The target is a tyrosine-protein phosphatase, possibly a single domain of it.

Target sequence: MIDIHCHILPGIDDGARSMEDSLAMAELAVAEGITHILATPHHKNGKFENNKKDIVNLVQKLQKELDDHKINLTVYPGQEVRLYGELIEDINKDSILFTDEGNTYLLIEFPTMSIPHYTEPLFFQLMQAQIIPVIVHPERNQAIIEEPEILKNLIEKGALAQVTASSYVGVFGKEIAKLSSQLIEANLVHVLASDAHNTRGRAFHMEEAFEKMAIEFGQGKVDQFKENAKNIINGDLFSPPNPSEIKKKKKFFGLF

Starting minibinder sequence: MVRLTEETLDQAEARIAAVPDPAARKAIEAMLRYLRRVLAIGDGDNFGSSERDLEEVDEAVDRQ

Co-folded model of the target and the binder:
């Protein structure tokens, strides 16, 4: 399995606190069958600001420690970028990390309670530059929870989205888990990732989430999501399935 | 800076009754339940981004 969203770098954000924590996370990831991790510390989220040089250096340091401890895991440098108005300018300065070496896919986090008004024009500029925004954990955004059609509009215009394993398996409650299932069914999310921060309450859950996906939607959906993760980390283009309407479940037999 | 605690979550929850739109209120409640689970699962050492999330909940309620 490939995990494109993980807070595994030591001491750089609210994920791993130390190299010891990073190594513990790496061992649990390998135990779940994860072979490749994109390390994606927070950038510009109002609490953390992590530049490209520091991330690249920490990934090299972590990879050396993994190899020295014989942990069979490959880690790549990336970022979880909170969307901000100067993003295009910083991309042009080569100061932003993408999912891939070709600068094709970019992980974008929205503010938790809103979608910035400049999102659509900025996404259009990204796509004109041959950059595909990948919206992370849309199931945990208040505006999308309230009105999932906002996400559908962005996907119809060429964005991709990543659903979080913990969200889908119910770690964050039934409402977020239900929305996660609805987004998968409607082809409004295209890749599964951990957003893991530790070995405790915000762990990987990738294997469990793919097992649930196989039961709920079939192995073909799992294979598609795994192939999409591979394409994203390699910078390879792919054609996502057409989005559909979000299926609203009705209560039957007169009970709520 | 808002801290992620039972008390600050209780304060945020008490304010959602003033949110007039039922759909917005329900979505904000889902976000507060998410933050309570983050607190309860004992990530205790560094709530950094989750404390920013709670600040954003407070800002969103103010805009309603």
């Amino acid at each position: 399995m490939i995990d494109i969203h993980c807070h595994i770098l030591p001491g750089i954000d609210d994920g791993a606190r130390s190299m010891e924590d990073s190594l513990a996370m790496a061992e649990l990831a390998v135990a779940e069958g994860i072979t490749h991790i994109l390390a994606t510390p927070h950038h510009k989220n109002g609490k953390f600001e992590n530049n490209k040089k520091d991330i690249v250096n920490l990934v090299q340091k972590l990879q050396k420690e993994l190899d020295d401890h014989k942990i069979n895991l490959t880690v790549y440098p990336g970022q979880e970028v909170r969307l901000y108005g100067e993003l295009i300018e910083d991309i042009n300065k080569d100061s932003i990390l993408f999912t891939d070496e070709g600068n094709t896919y970019l992980l974008i986090e929205f503010p938790t309670m809103s979608i910035p008004h400049y999102t659509e024009p900025l996404f259009f500029q990204l796509m004109q530059a041959q950059i595909i925004p990948v919206i992370v954990h849309p199931e945990r955004n208040q505006a999308i929870i309230e009105e999932p059609e906002i996400l559908k509009n962005l996907i119809e215009k060429g964005a991709l989205a990543q659903v979080t394993a913990s969200s889908y398996v119910g770690v964050f409650g039934k409402e977020i888990a239900k929305l996660s299932s609805q987004l998968i069914e409607a082809n409004l999310v295209h890749v599964l990732a951990s957003d893991a921060h530790n070995t405790r309450g915000r762990a990987f859950h990738m294997e469990e989430a793919f097992e649930k996906m196989a039961i709920e939607f079939g192995q073909g959906k799992v294979d598609q999501f795994k192939e999409n993760a591979k394409n994203i980390i390699n910078g390879d283009l792919f054609s996502p399935p057409n989005p559909s309407e979000i299926k609203k479940k009705k209560k039957f037999f007169g009970l709520f | 800076m808002v801290r992620l605690t039972e008390e600050t979550l209780d304060q945020a929850e008490a304010r959602i009754a003033a949110v007039p739109d039922p759909a917005a209120r329900k979505a904000i409640e889902a976000m507060l339940r998410y933050l309570r689970r983050v607190l309860a699962i004992g990530d205790g050492d560094n709530f950094g981004s989750s404390e920013r999330d709670l600040e954003e909940v407070d800002e969103a309620v103010d805009r309603q």

All structures and outcomes here are computed, and none comes from a measurement.

Problem: What does G48F, in binder helix 3, do to the starting design?

Solution: It is predicted to destabilize the complex greatly, so the starting design remains the template. The binder's Gly48 only grazes the target's Asp14, Lys47 and Phe48, and the variant has no reliable placement. There may be too little room for a ring where glycine sits.

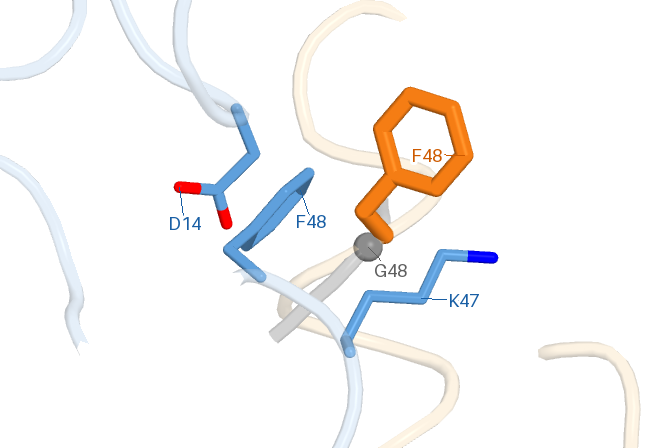
G48F overlaid on the template's pose near target Asp14, Lys47 and Phe48, with the old side chain gray, the new one orange and target residues blue. These views use one predicted model apiece and draw its polar contacts as dashes; the text goes by what most predictions agree on, which may be fewer bonds.

Problem: How does R37Y, in helix 2, compare with the template?

Solution: The result is a predicted loss, and the template stays. The binder's Arg37 rests against target Phe172 and Gly173. Tyrosine could in principle do likewise, but the variant's position is too uncertain to explain the loss.

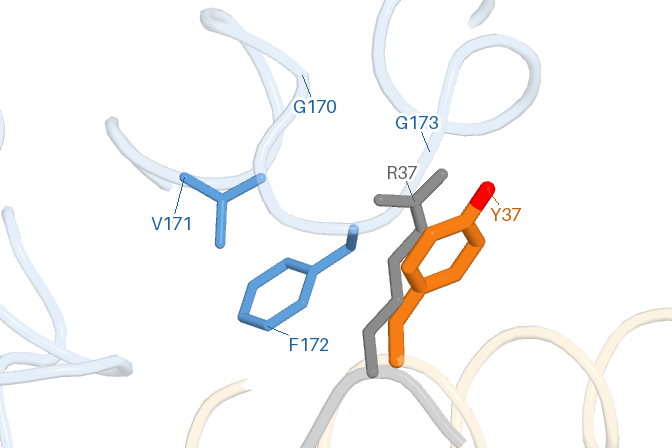
R37Y beside target Gly170, Val171, Phe172 and Gly173.

Problem: What follows from A27S, which adds a hydroxyl in helix 2?

Solution: A predicted gain makes this variant the template. The binder's Ala27 sits against target Gln142, Ile145 and Glu146, whereas serine only brushes this area. The benefit may be indirect: binder Val38 and Ile41 now reach target Phe172, and binder Asp21 leaves the like-charged target Glu146, although binder Ala24 loses its backbone hydrogen bond to that residue.

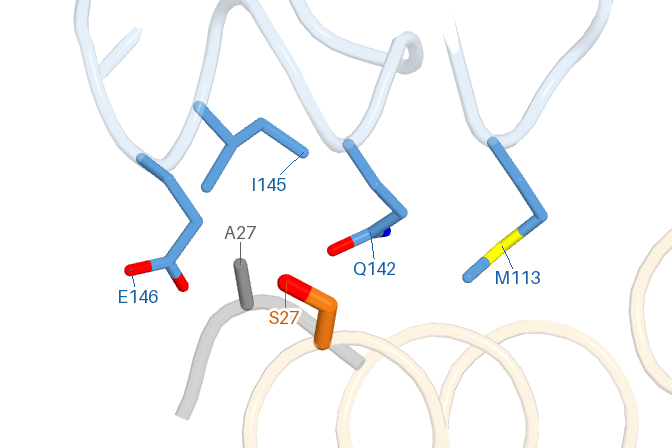
A27S with target Met113, Gln142, Ile145 and Glu146.

Problem: What is the effect of I41D, in helix 2?

Solution: It is predicted to destabilize the complex and is not kept. The binder's Ile41 lies against target Phe172 and Gly201. Aspartate retains Gly201 and hydrogen-bonds through its backbone to target Arg200, but both it and binder Val38 lose Phe172. In this setting, the lost nonpolar contact may outweigh the new bond.

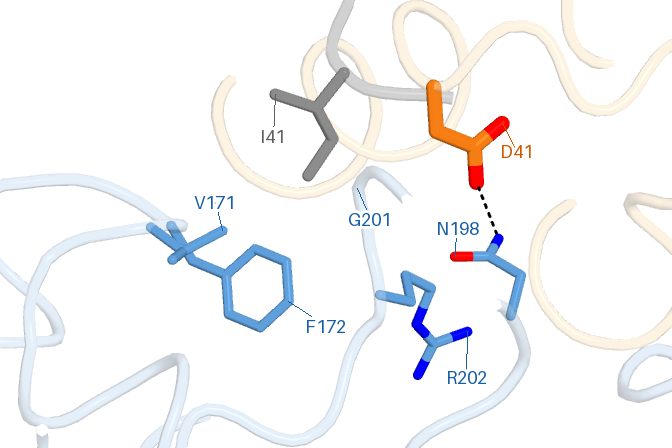
I41D among target Val171, Phe172, Asn198, Gly201 and Arg202.

Problem: How does M31Q, also in helix 2, fare?

Solution: Predicted stability is essentially unchanged, and the template stands. The binder's Met31 contacts target Thr112, Met113 and Gln142. Glutamine gives up Gln142 but hydrogen-bonds to Thr112, while binder Asp53 gains a salt bridge to target Arg82. These changes plausibly cancel.

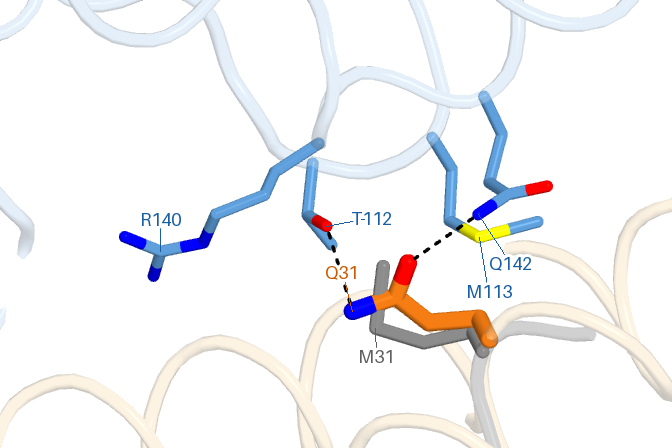
M31Q near target Thr112, Met113, Arg140 and Gln142.

Problem: What happens with E51S+D53E, both in helix 3?

Solution: The pair brings a large predicted loss and is dropped. In the template, binder Glu51 forms a salt bridge with target Lys47, and binder Asp53 touches target Thr112. The variant finds no dependable binding position. Removing the first charge or extending the second could be responsible.

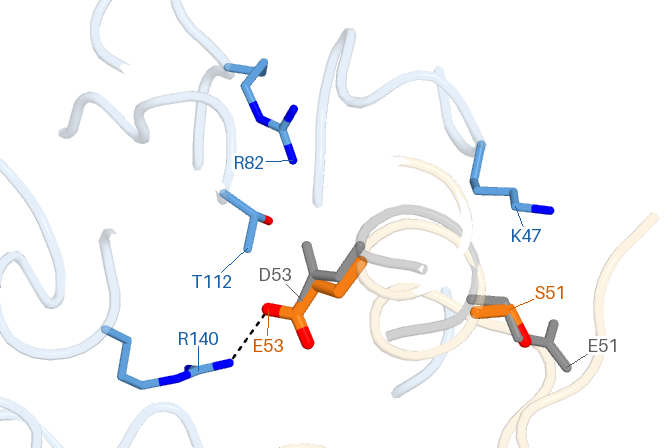
E51S+D53E with target Lys47, Arg82, Thr112 and Arg140.

Problem: What does R33Y+Y34H+N46G+S49P do, spanning helix 2, the following loop and helix 3?

Solution: It is predicted to destabilize the complex severely, leaving the template in place. In helix 2, Arg33 pairs with target Glu175, and Tyr34 hydrogen-bonds to target Arg140 while lying against target Phe172 and Ile176. Binder Asn46 bonds to the target backbone at Asp14 and Gly15, and binder Ser49 to target Asp14 and His42. Proline has neither serine's hydroxyl nor its backbone NH, but with the variant's placement unresolved, no single mutation can be blamed.

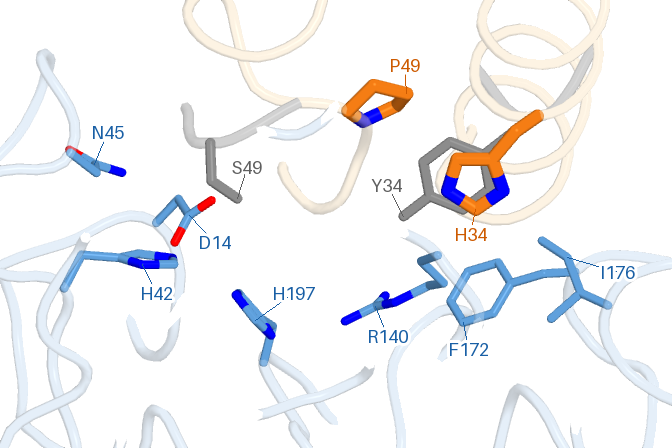
Y34H and S49P overlaid on the template's pose, with target Asp14, His42, Asn45, Arg140, Phe172, Ile176 and His197.

Problem: How does D45E+E56Y, in the loop and helix 3, compare?

Solution: A large predicted loss rules it out, and no trustworthy arrangement emerges. Binder Asp45 hardly reaches target Arg17, but binder Glu56 forms a salt bridge with target Arg82 and bonds to the backbone of target Thr112. Losing that carboxylate seems the likelier cause, though it is not tested alone.

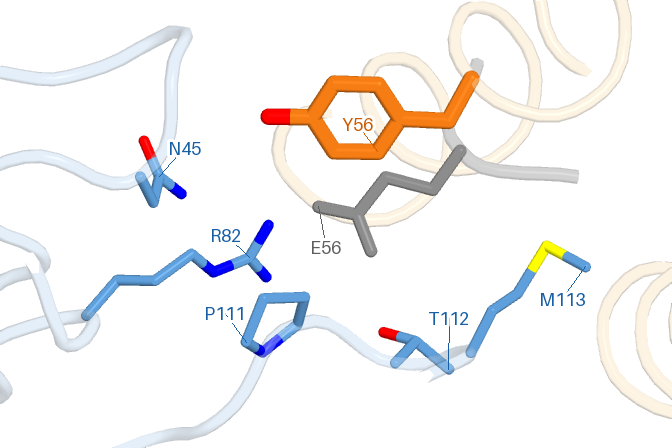
E56Y near target Asn45, Arg82, Pro111, Thr112 and Met113.

Problem: What comes of V2I+I28M, near the N-terminus and in helix 2?

Solution: The pair is predicted to stabilize the complex and becomes the template. Binder position 2 loses a faint contact with target Lys47, and position 28 skims target Met113 both before and after. The contacts do not explain the gain.

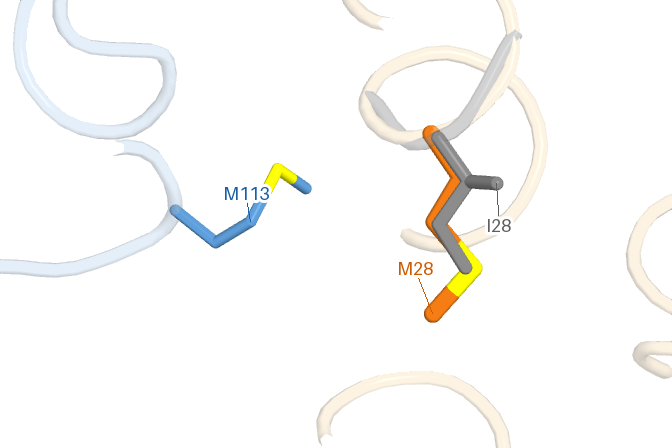
I28M beside target Met113.

Problem: What does Y34D, in helix 2, do on its own?

Solution: The predicted loss is large, so tyrosine stays. The binder's Tyr34 hydrogen-bonds to target Arg140 and lies against it and target Phe172 and Ile176. Aspartate loses Arg140 and scarcely meets the other two. Despite its complementary charge, it is probably too short and polar to replace the ring, and new hydrogen bonds elsewhere do not compensate.

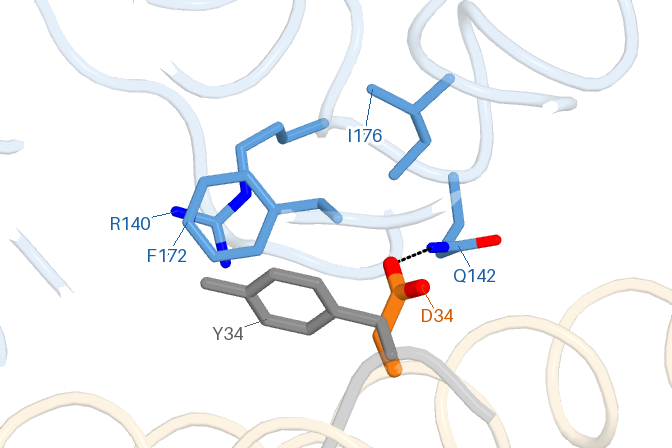
Y34D with target Arg140, Gln142, Phe172 and Ile176.

Problem: What is the outcome of A23R+R37F+I41D+S50A, across helices 2 and 3?

Solution: This variant is predicted to stabilize the complex greatly and becomes the template. Binder Arg23 reaches the backbone of target Glu146, where alanine had no lasting contact. Binder Phe37 covers target Val171, Phe172 and Gly201. Binder Asp41 hydrogen-bonds to target Asn198 and the Arg200–Arg202 loop, while Ala50 gives up only marginal contacts.

Since I41D alone was a predicted loss on an earlier template, context appears to matter. Phe37 may supply nonpolar packing while aspartate serves the polar loop, but no mutation can take individual credit.

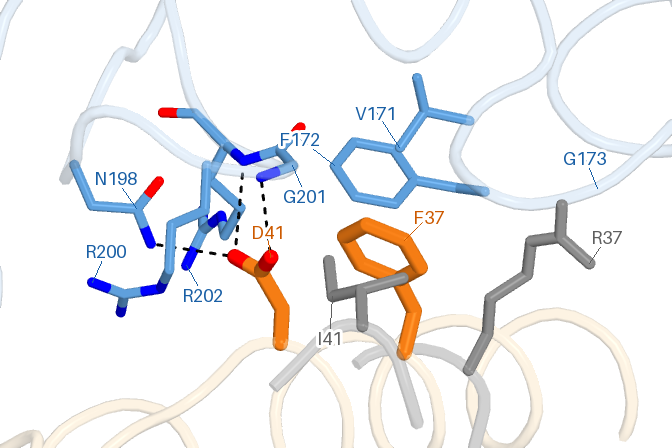
R37F and I41D with target Val171, Phe172, Gly173, Asn198, Arg200, Gly201 and Arg202.

Problem: How does S27K+F37N, both in helix 2, fare?

Solution: It gives a large predicted loss and is set aside. Binder Ser27 now hydrogen-bonds to target Gln142 and nestles against target Ile145 and Glu146. Lysine may crowd that spot, and asparagine lacks the broad surface that Phe37 offers target Val171 and Phe172. The variant cannot be placed reliably, so both explanations are tentative.

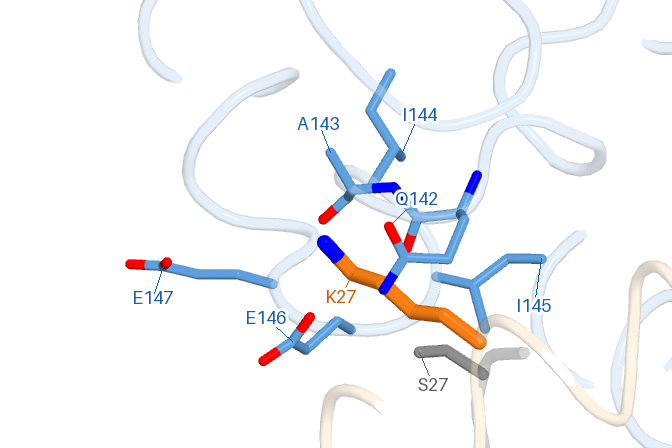
S27K overlaid on the template's pose beside target residues Gln142 through Glu147.

Problem: What about S27Q+D53E, in helices 2 and 3?

Solution: The pair is predicted to destabilize the complex strongly, and the template holds. Both mutations lengthen hydrogen-bonding side chains: binder Ser27 engages target Gln142, and binder Asp53 engages target Thr112 and forms a salt bridge with target Arg82. The variant's position is again uncertain. Short residues may fit these sites better, although neither lengthening is tested alone.

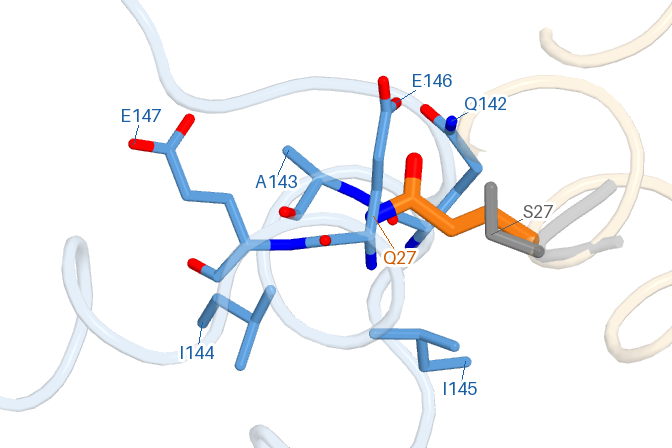
S27Q overlaid on the template's pose along target residues Gln142 through Glu147.

Problem: What does M28W+E56D, in the same two helices, change?

Solution: The outcome is a large predicted loss, and neither mutation is kept. Binder Trp28 contacts target Met113 and Gln142 as methionine does, but binder Met31 loses target Met113 and Ile145. Binder Asp56 keeps the salt bridge to target Arg82, yet loses target Pro111 and the hydrogen bond to the Met113 backbone. The bulky ring may displace its neighbors, or the shorter acid may fall short.

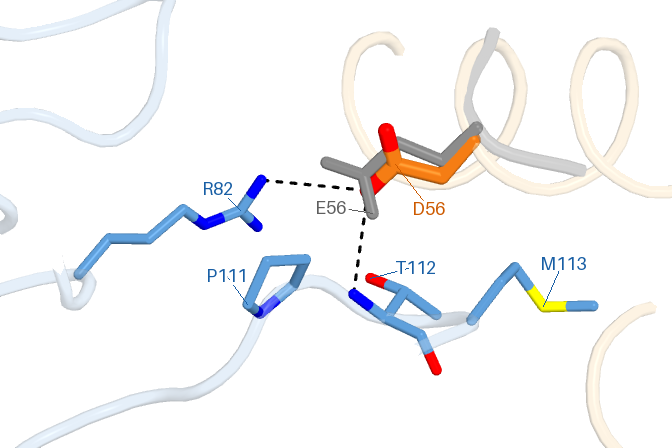
E56D with target Arg82, Pro111, Thr112 and Met113.

Problem: What results from I2T+R23A+N46G+S49N, spread along the binder?

Solution: A predicted loss leaves the template unchanged. Binder positions 2 and 46 have little target contact either way. Binder Ala23 loses arginine's bond to the backbone of target Glu146. Binder Asn49 keeps serine's hydrogen bond to target Asn45 but not those to target Asp14 and His42. These missing bonds plausibly account for the loss.

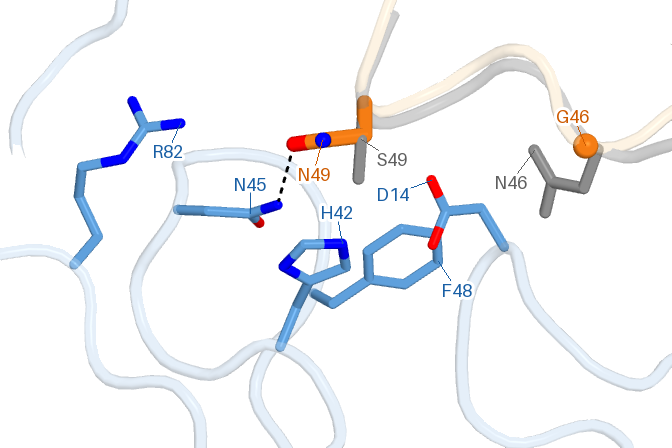
N46G and S49N near target Asp14, His42, Asn45, Phe48 and Arg82.

The best design carries V2I+A23R+A27S+I28M+R37F+I41D+S50A. It shows a large predicted gain over the start, and its interface is modelled with confidence.

Final sequence: MIRLTEETLDQAEARIAAVPDPRARKSMEAMLRYLRFVLADGDGDNFGSAERDLEEVDEAVDRQ

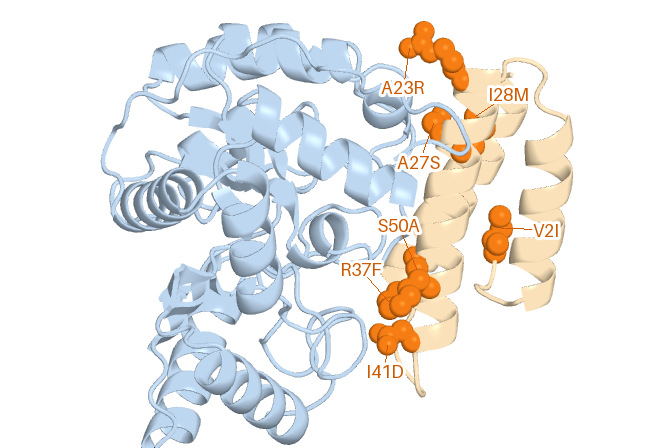
The final complex, with the target pale blue, the binder pale orange and side chains that differ from the start as orange spheres.

On binder helix 2, the predictions favor Tyr34 against target Arg140 and Phe172, and a small serine at 27 beside target Gln142. Methionines at 28 and 31 meet target Met113, with glutamine tolerated at 31, and Arg33 pairs with target Glu175. Phe37 over target Val171 and Phe172, Asp41 at the target's Asn198–Arg202 loop and Arg23 at the target's Glu146 backbone are favored as a group.

On helix 3, they favor glycine at 48, serine at 49 for target Asp14, His42 and Asn45, and a short acid at 53 with a longer one at 56 for target Arg82 and Thr112.

The predictions argue against phenylalanine at 48, aspartate at 34, and either tyrosine at 37 or aspartate at 41 as a lone change. With less certainty, because these mutations come only in combinations, they also discourage long side chains at 27, tryptophan at 28 and replacing Ser49, Asp53 or Glu56.